# Substitutions in a minibinder against a DNA-binding response regulator

The binder covers a surface made of an extended loop and neighboring helices on a DNA-binding response regulator from Pseudomonadota. The loop offers exposed backbone, and the surrounding surface mixes leucines and phenylalanines with charged side chains. All structures and binding effects described here are computed, not measured.

Target sequence: MTDTRILIIDDHDLYRSGLRAALNASMPNAKIFEAGSIDEAMRGTADMLDVIVLDIRLPGLNGVEGITPLRKKWPLVPVLMLSSQNDPETVGLALERGAAGFVSKADAADKIVAAINLTLRGQFTASLAGGDAPLLRLTPRQCEVLDLLCQGLTNKLIARRLMLSENTVRVHVQGIFGFLQVTSRSEAIFAARSRGLIG

Starting binder, 89 residues: MPRREGFEREPPTYYLVFPEQVDQFLEMLYLAMVYPKSPYSEEERREALADVRRRLEEARRRGIPSLVKVTRVREGDKAGYEVEVIPLE

The two are predicted to dock like this:
Amino acid sequence: MTDTRILIIDDHDLYRSGLRAALNASMPNAKIFEAGSIDEAMRGTADMLDVIVLDIRLPGLNGVEGITPLRKKWPLVPVLMLSSQNDPETVGLALERGAAGFVSKADAADKIVAAINLTLRGQFTASLAGGDAPLLRLTPRQCEVLDLLCQGLTNKLIARRLMLSENTVRVHVQGIFGFLQVTSRSEAIFAARSRGLIG
Amino acid sequence: MPRREGFEREPPTYYLVFPEQVDQFLEMLYLAMVYPKSPYSEEERREALADVRRRLEEARRRGIPSLVKVTRVREGDKAGYEVEVIPLE
Repeated sequence: MTDTRILIIDDHDLYRSGLRAALNASMPNAKIFEAGSIDEAMRGTADMLDVIVLDIRLPGLNGVEGITPLRKKWPLVPVLMLSSQNDPETVGLALERGAAGFVSKADAADKIVAAINLTLRGQFTASLAGGDAPLLRLTPRQCEVLDLLCQGLTNKLIARRLMLSENTVRVHVQGIFGFLQVTSRSEAIFAARSRGLIG
Repeated sequence: MPRREGFEREPPTYYLVFPEQVDQFLEMLYLAMVYPKSPYSEEERREALADVRRRLEEARRRGIPSLVKVTRVREGDKAGYEVEVIPLE
């Protein structure tokens, strides 16, 4: 079983250390990669990531502009934005570039960790006013997982095929079941076919 | 948004939108469609959102959730969205 792989892109050493400590407490087997800038992240050699946590305020290329190159390097890895300011224009631009969600840096670390877990499940976190329930969604990565699940592959084989951690596949499957409102693989297959989600 | 020939289409994302979440979903969709490099005019985006709102409001009045297919499309460095409301029974 491979561990969840998380890349944190933030140039504030103390903030990053605090977030790492909270992640280690909640997800003790997570492997955390760190970068202080987009350029440093792009030079990194991590081939397999499950989620990217990206600060909007970075030296050089600002974080919103970093979404596109990060998505090109890791096409199906969700990018969760950390923001001190969530004005509508900035949120709109990040969504346009394919961000998977937003969380305020002003929130407590445990809320940021919760947002990371929701993102791993494919849930969208974009509470501009706070307090809204997350929208249920089935991401393109989850559609790939669903297709392989319907072909009969185990979570381990799906993880190998998609270059994901097995824990991340398990979280995706849980998210898929929640989206389809089912509790078993056989139910999921029937629901997916009846709704036209798989060919 | 209306389908346009020549756009590159990313794999879709599906949303399950419950009646109580219709306004939340529409606000998110509006923000995603209002960006500086859209290939669609503001009027085109407003009209597309109005159509999506109409379909989601119909489902909300019936008390049922909607399945919504959202496809991100690109033309060079411009991006937009194609949105399809899929009826549930």

The binder's first strand pairs with the target loop at Leu136 and Leu138. Its first helix lies against target Leu95, Phe124 and Leu135, while its second and third strands reach target Glu96. Each step modifies the parent, the best design so far.

## 1. Glu10Tyr + Phe18Tyr

Both positions lie in binder loops: Glu10 forms a salt bridge with target Arg71, and Phe18 grazes target Leu136 and Gln181. The variant is predicted to bind worse and is dropped.

Tyr10 gives up the salt bridge and only brushes target Met48, Tyr18 adds nothing, and some packing elsewhere disappears. The lost charge pair may contribute, although neither substitution is tested alone.

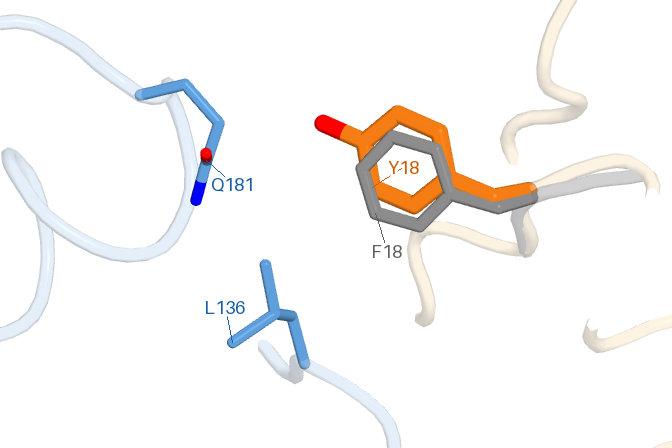
Phe18Tyr near target Leu136 and Gln181, with the old binder overlaid on the new pose, the old side chain gray, the new one orange and target residues blue. These views use one predicted model apiece and draw its polar contacts as dashes; the text counts only contacts that most of the models share.

## 2. Tyr15Leu + Ala79Tyr

Tyr15, on the first strand, rests against target Leu135 and Arg137. Ala79, on the third, contacts target Glu96 and hydrogen-bonds to it through the backbone. For the binder carrying this pair, predicted association is strongly disfavored relative to the parent.

No reliable bound arrangement emerges, so contacts cannot explain the loss. Removing an aromatic ring and crowding a small site are both possible causes.

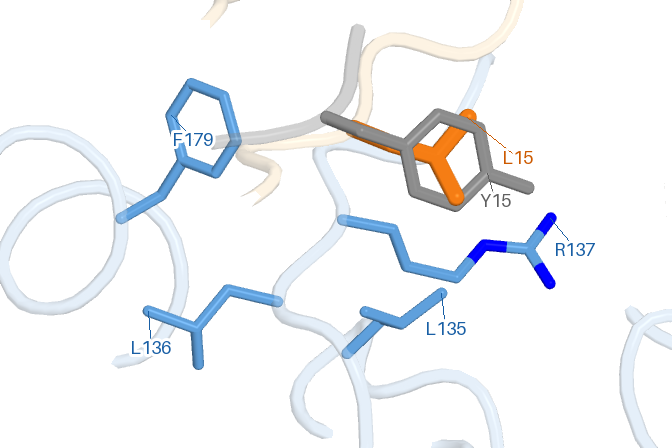
Tyr15Leu beside target Leu135, Leu136, Arg137 and Phe179.

## 3. Thr13Glu + Tyr14Met

On the first strand, Thr13 touches target Arg137, while Tyr14 pairs with the backbone of target Leu138 and nestles among Leu138, Cys143, Phe179 and Leu197. All told, the variant is predicted to bind much like the parent, which stays.

Glu13 adds a salt bridge to target Arg137 and contact with Pro140. Met14 retains everything except the Cys143 contact, so a gain and a loss may cancel.

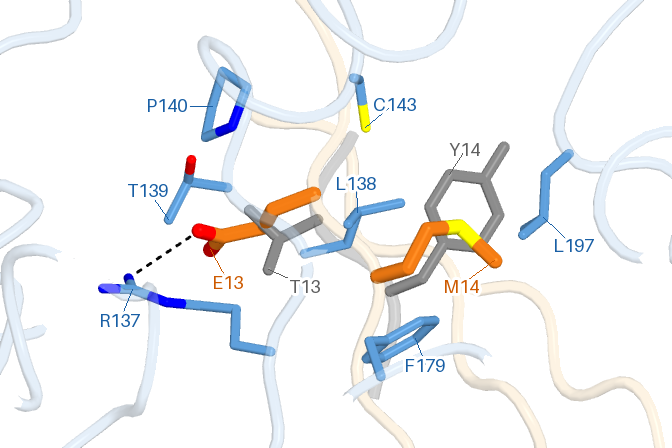
Thr13Glu + Tyr14Met among target Arg137, Leu138, Pro140, Cys143, Phe179 and Leu197.

## 4. Tyr14Met + Leu16His

Tyr14 is replaced again, now with its strand neighbor Leu16, which pairs with the backbone of target Leu136 and contacts Leu136 and Phe179. The variant is dropped, with far worse predicted binding.

The backbone hydrogen bonds survive, but His16 no longer packs against target Leu136. Since Met14 is tolerated in step 3, a polar histidine at a hydrophobic site is the likelier cause, though Glu13 may have masked a cost there.

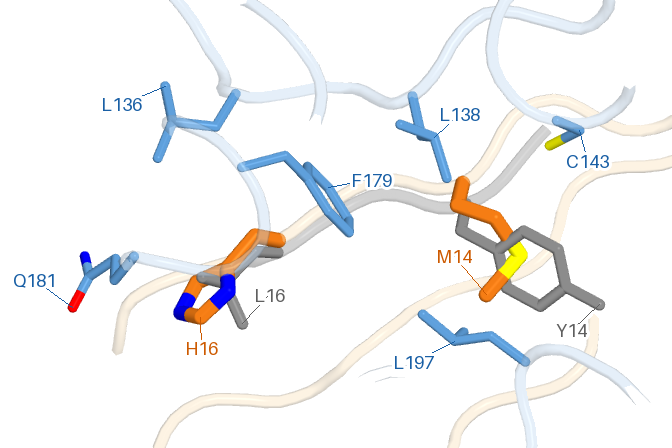
Tyr14Met + Leu16His with target Leu136, Leu138, Cys143, Phe179 and Leu197.

## 5. Gln24Trp + Arg72Asp

Gln24, in the first helix, hydrogen-bonds to the backbone of target Ala133 and touches Leu135. Arg72, on the second strand, sits near target Arg71 and Arg97 and makes a salt bridge and a hydrogen bond with Glu96. With these substitutions, modelled association is much less favorable than the parent's.

The binder cannot be placed with confidence. Aspartate might repel target Glu96, and tryptophan might be too bulky beside the loop.

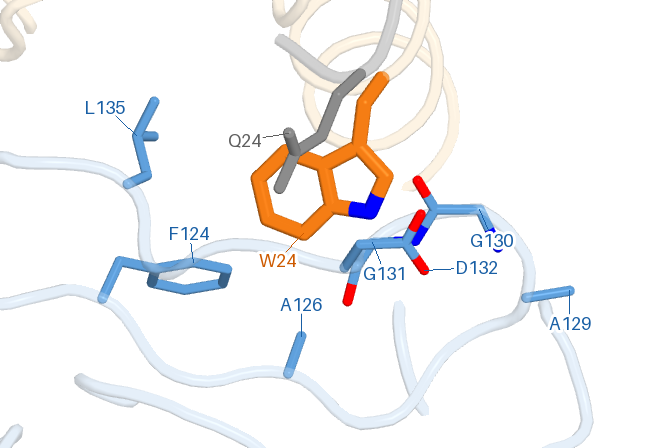
Gln24Trp near target Phe124, Ala126, Asp132 and Leu135.

## 6. Leu16Ile + Phe25Met

Leu16 lies against target Leu136 and Phe179, and Phe25, in the first helix, against target Leu135. Overall, the variant is predicted to bind far more weakly, and the parent stays.

There is no dependable model of the complex. Both substitutions preserve hydrophobicity, which suggests that shape matters at one or both positions.

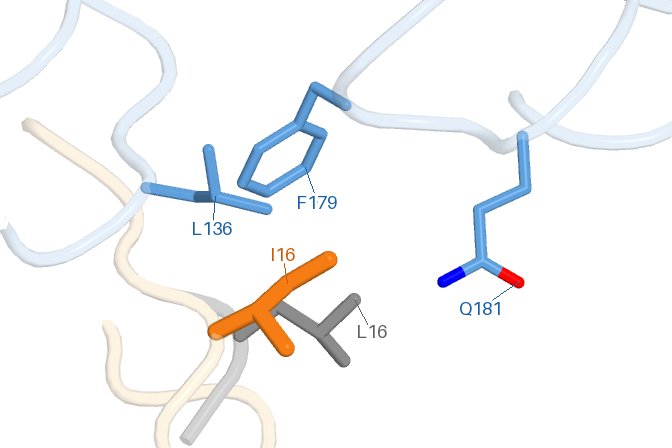
Leu16Ile beside target Leu136, Phe179 and Gln181.

## 7. Tyr15Trp + Tyr40Phe

Tyr15 contacts target Leu135 and Arg137, whereas the binder's loop residue Tyr40 has no lasting contact. The variant brings neither gain nor loss in predicted binding and is not kept.

Trp15 additionally reaches target Phe124, but binder Tyr14 loses target Phe179 and binder Leu31 loses target Pro88. These shifts may offset each other.

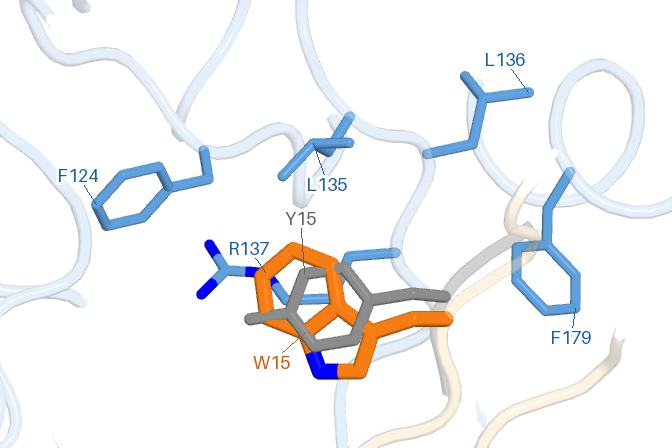
Tyr15Trp with target Phe124, Leu135 and Arg137.

## 8. Thr13Phe + Ala32Ile

Thr13 touches target Arg137, and Ala32, in the first helix, touches target Leu95. For the binder carrying both substitutions, computed association is on par with the parent, which is retained.

Phe13 extends to target Thr139 and Pro140, and Ile32 stays on Leu95. Contacts elsewhere are both gained and lost, so the added bulk appears tolerated without net benefit.

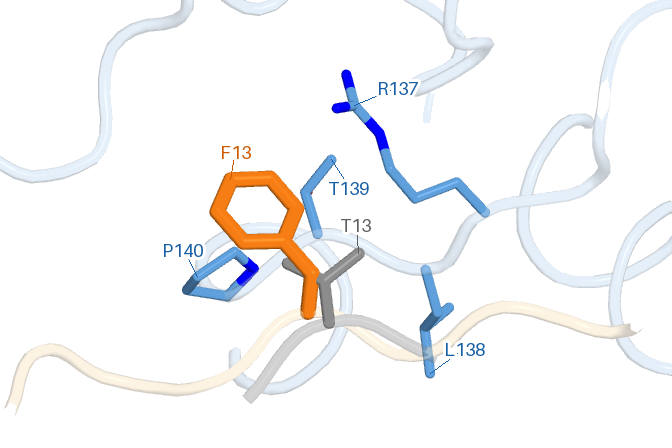
Thr13Phe along target Arg137, Leu138, Thr139 and Pro140.

## 9. Tyr15Ile + Ala79Ile

Isoleucine replaces both Tyr15, which meets target Leu135 and Arg137, and Ala79, which meets target Glu96. All told, the variant is expected to bind more weakly and is set aside.

Ile15 only skims the target, and Ile79 makes no stable contact. As in step 2, this suggests a need for a ring at 15, a small residue at 79, or both.

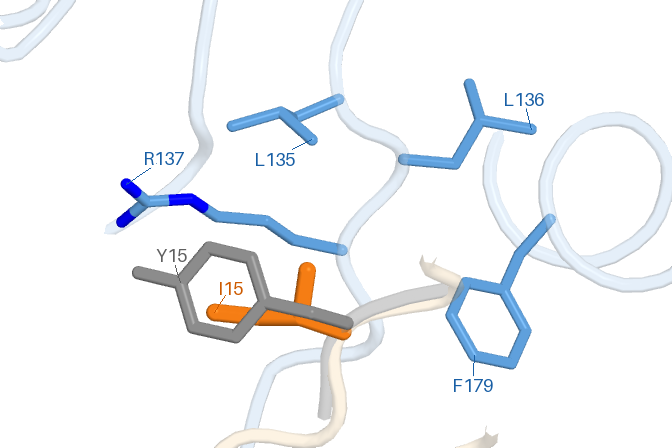
Tyr15Ile near target Leu135, Leu136, Arg137 and Phe179, with the old binder overlaid on the new pose.

## 10. Tyr15Trp + Tyr81Met

Tyr15 rests on target Leu135 and Arg137. Tyr81, on the third strand, hydrogen-bonds to the backbone of target Leu95 and contacts Glu96. The variant is predicted to bind better and becomes the parent.

Trp15 again reaches target Phe124, while Met81 makes only glancing contact. Binder Met28 gains target Leu95 and Leu128, and binder Arg72 gains target Gly98 but loses its salt bridge. Given the neutral result of step 7, Met81 may help the binder settle, alone or together with Trp15.

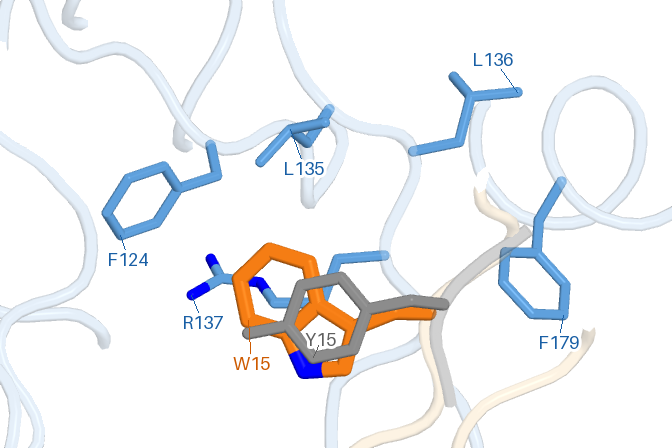
Tyr15Trp beside target Phe124, Leu135 and Arg137.

## 11. Met28Leu + Pro65Glu

Met28, in the first helix, now contacts target Leu95, Phe124 and Leu128. Pro65, in a binder loop, has no steady partner. For the binder carrying this pair, predicted association is favored over the parent, and both substitutions carry forward.

Leu28 keeps target Leu95 and Phe124, Glu65 brushes target Gln181, and binder Leu31 gains target Val91. The less flexible leucine may seat the helix better, but its effect is not isolated.

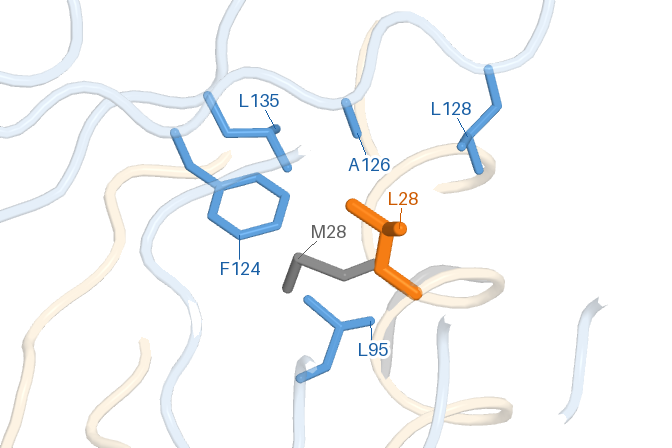
Met28Leu among target Leu95, Phe124, Leu128 and Leu135.

## 12. Trp15Tyr + Gln24Glu

Trp15 covers target Phe124, Leu135 and Arg137, and Gln24 touches target Asp132 and Leu135. On balance, the variant is modelled to bind about the same, so the parent stays.

Tyr15 holds target Phe124 and Arg137, while Glu24 barely reaches the loop, perhaps repelled by target Asp132. Either aromatic residue appears adequate at position 15.

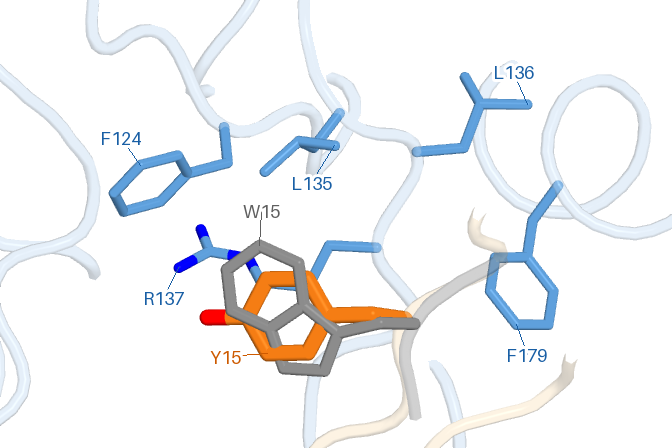
Trp15Tyr with target Phe124, Leu135 and Arg137.

## 13. Leu28Ile + Tyr35His

Leu28 contacts target Leu95 and Phe124, and Tyr35, in a binder loop, lies on target Pro88 and Glu89. The variant shows no clear change in predicted binding and is not adopted.

Ile28 trades target Leu95 for Leu128, and His35 moves to target Glu96. This region seems to accept alternative packing arrangements.

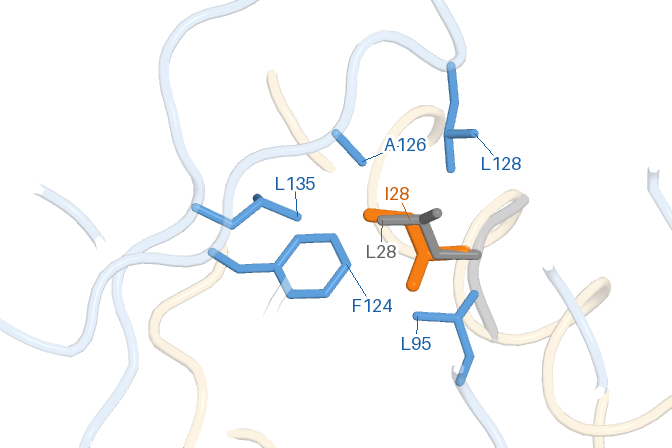
Leu28Ile among target Leu95, Phe124 and Leu128.

## 14. Pro36Gly + Glu65Arg

In the binder's loops, Pro36 contacts target Leu93 and Glu96, and Glu65 grazes target Gln181. With these substitutions, computed association is more favorable, and the variant becomes the parent.

Gly36 makes little contact, but neighboring Tyr35 gains target Gly92 and Leu93, possibly because the loop is more flexible. Arg65 sits near the like-charged target Arg195, which does not explain the gain.

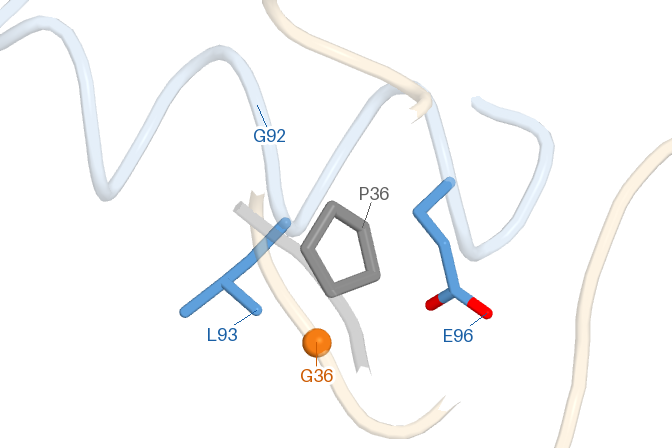
Pro36Gly near target Gly92, Leu93 and Glu96.

## 15. Tyr14Asn + Gly80Tyr

Tyr14 sits among target Leu138, Cys143, Phe179 and Leu197, while Gly80, on the third strand, just reaches target Glu96. All told, the variant is predicted to bind far more weakly and is discarded.

Asn14 keeps the backbone pairing but packs only against target Leu197, and Tyr80 finds no steady partner. A short polar side chain probably leaves this hydrophobic patch uncovered, though replacing the glycine may also cost.

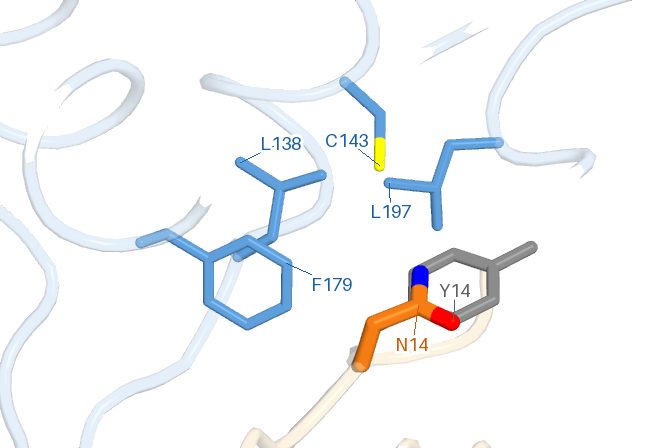
Tyr14Asn among target Leu138, Cys143, Phe179 and Leu197.

## The final design and the target's preferences

The best design comes from step 14 and carries Tyr15Trp + Met28Leu + Pro36Gly + Pro65Arg + Tyr81Met. It is predicted to bind far better than the starting binder, with a confidently modelled interface.

Final sequence: MPRREGFEREPPTYWLVFPEQVDQFLELLYLAMVYGKSPYSEEERREALADVRRRLEEARRRGIRSLVKVTRVREGDKAGMEVEVIPLE

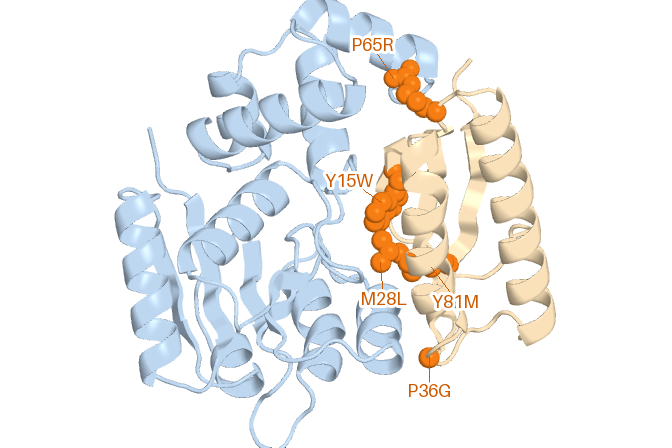
The final complex, with the target pale blue, the binder pale orange and side chains that differ from the start as orange spheres.

The predictions favor a binder strand that pairs with target Leu136 and Leu138. It carries a large, mostly nonpolar residue at 14 (tyrosine, or possibly methionine), tyrosine or tryptophan at 15, and leucine at 16. Hydrophobic residues at binder positions 28, 31 and 32 cover target Pro88, Val91, Leu95 and Phe124, while Tyr35 and Arg72 extend the interface. Met81, Leu28, Gly36 and Arg65 belong to the favored combination, though none is tested alone.

The predictions disfavor asparagine at 14, histidine or isoleucine at 16, and an aliphatic residue at 15 combined with a bulky one at 79. They also argue for keeping Glu10 opposite target Arg71 and avoiding an acid at binder position 72, near target Glu96. Each of these cautions rests on paired substitutions.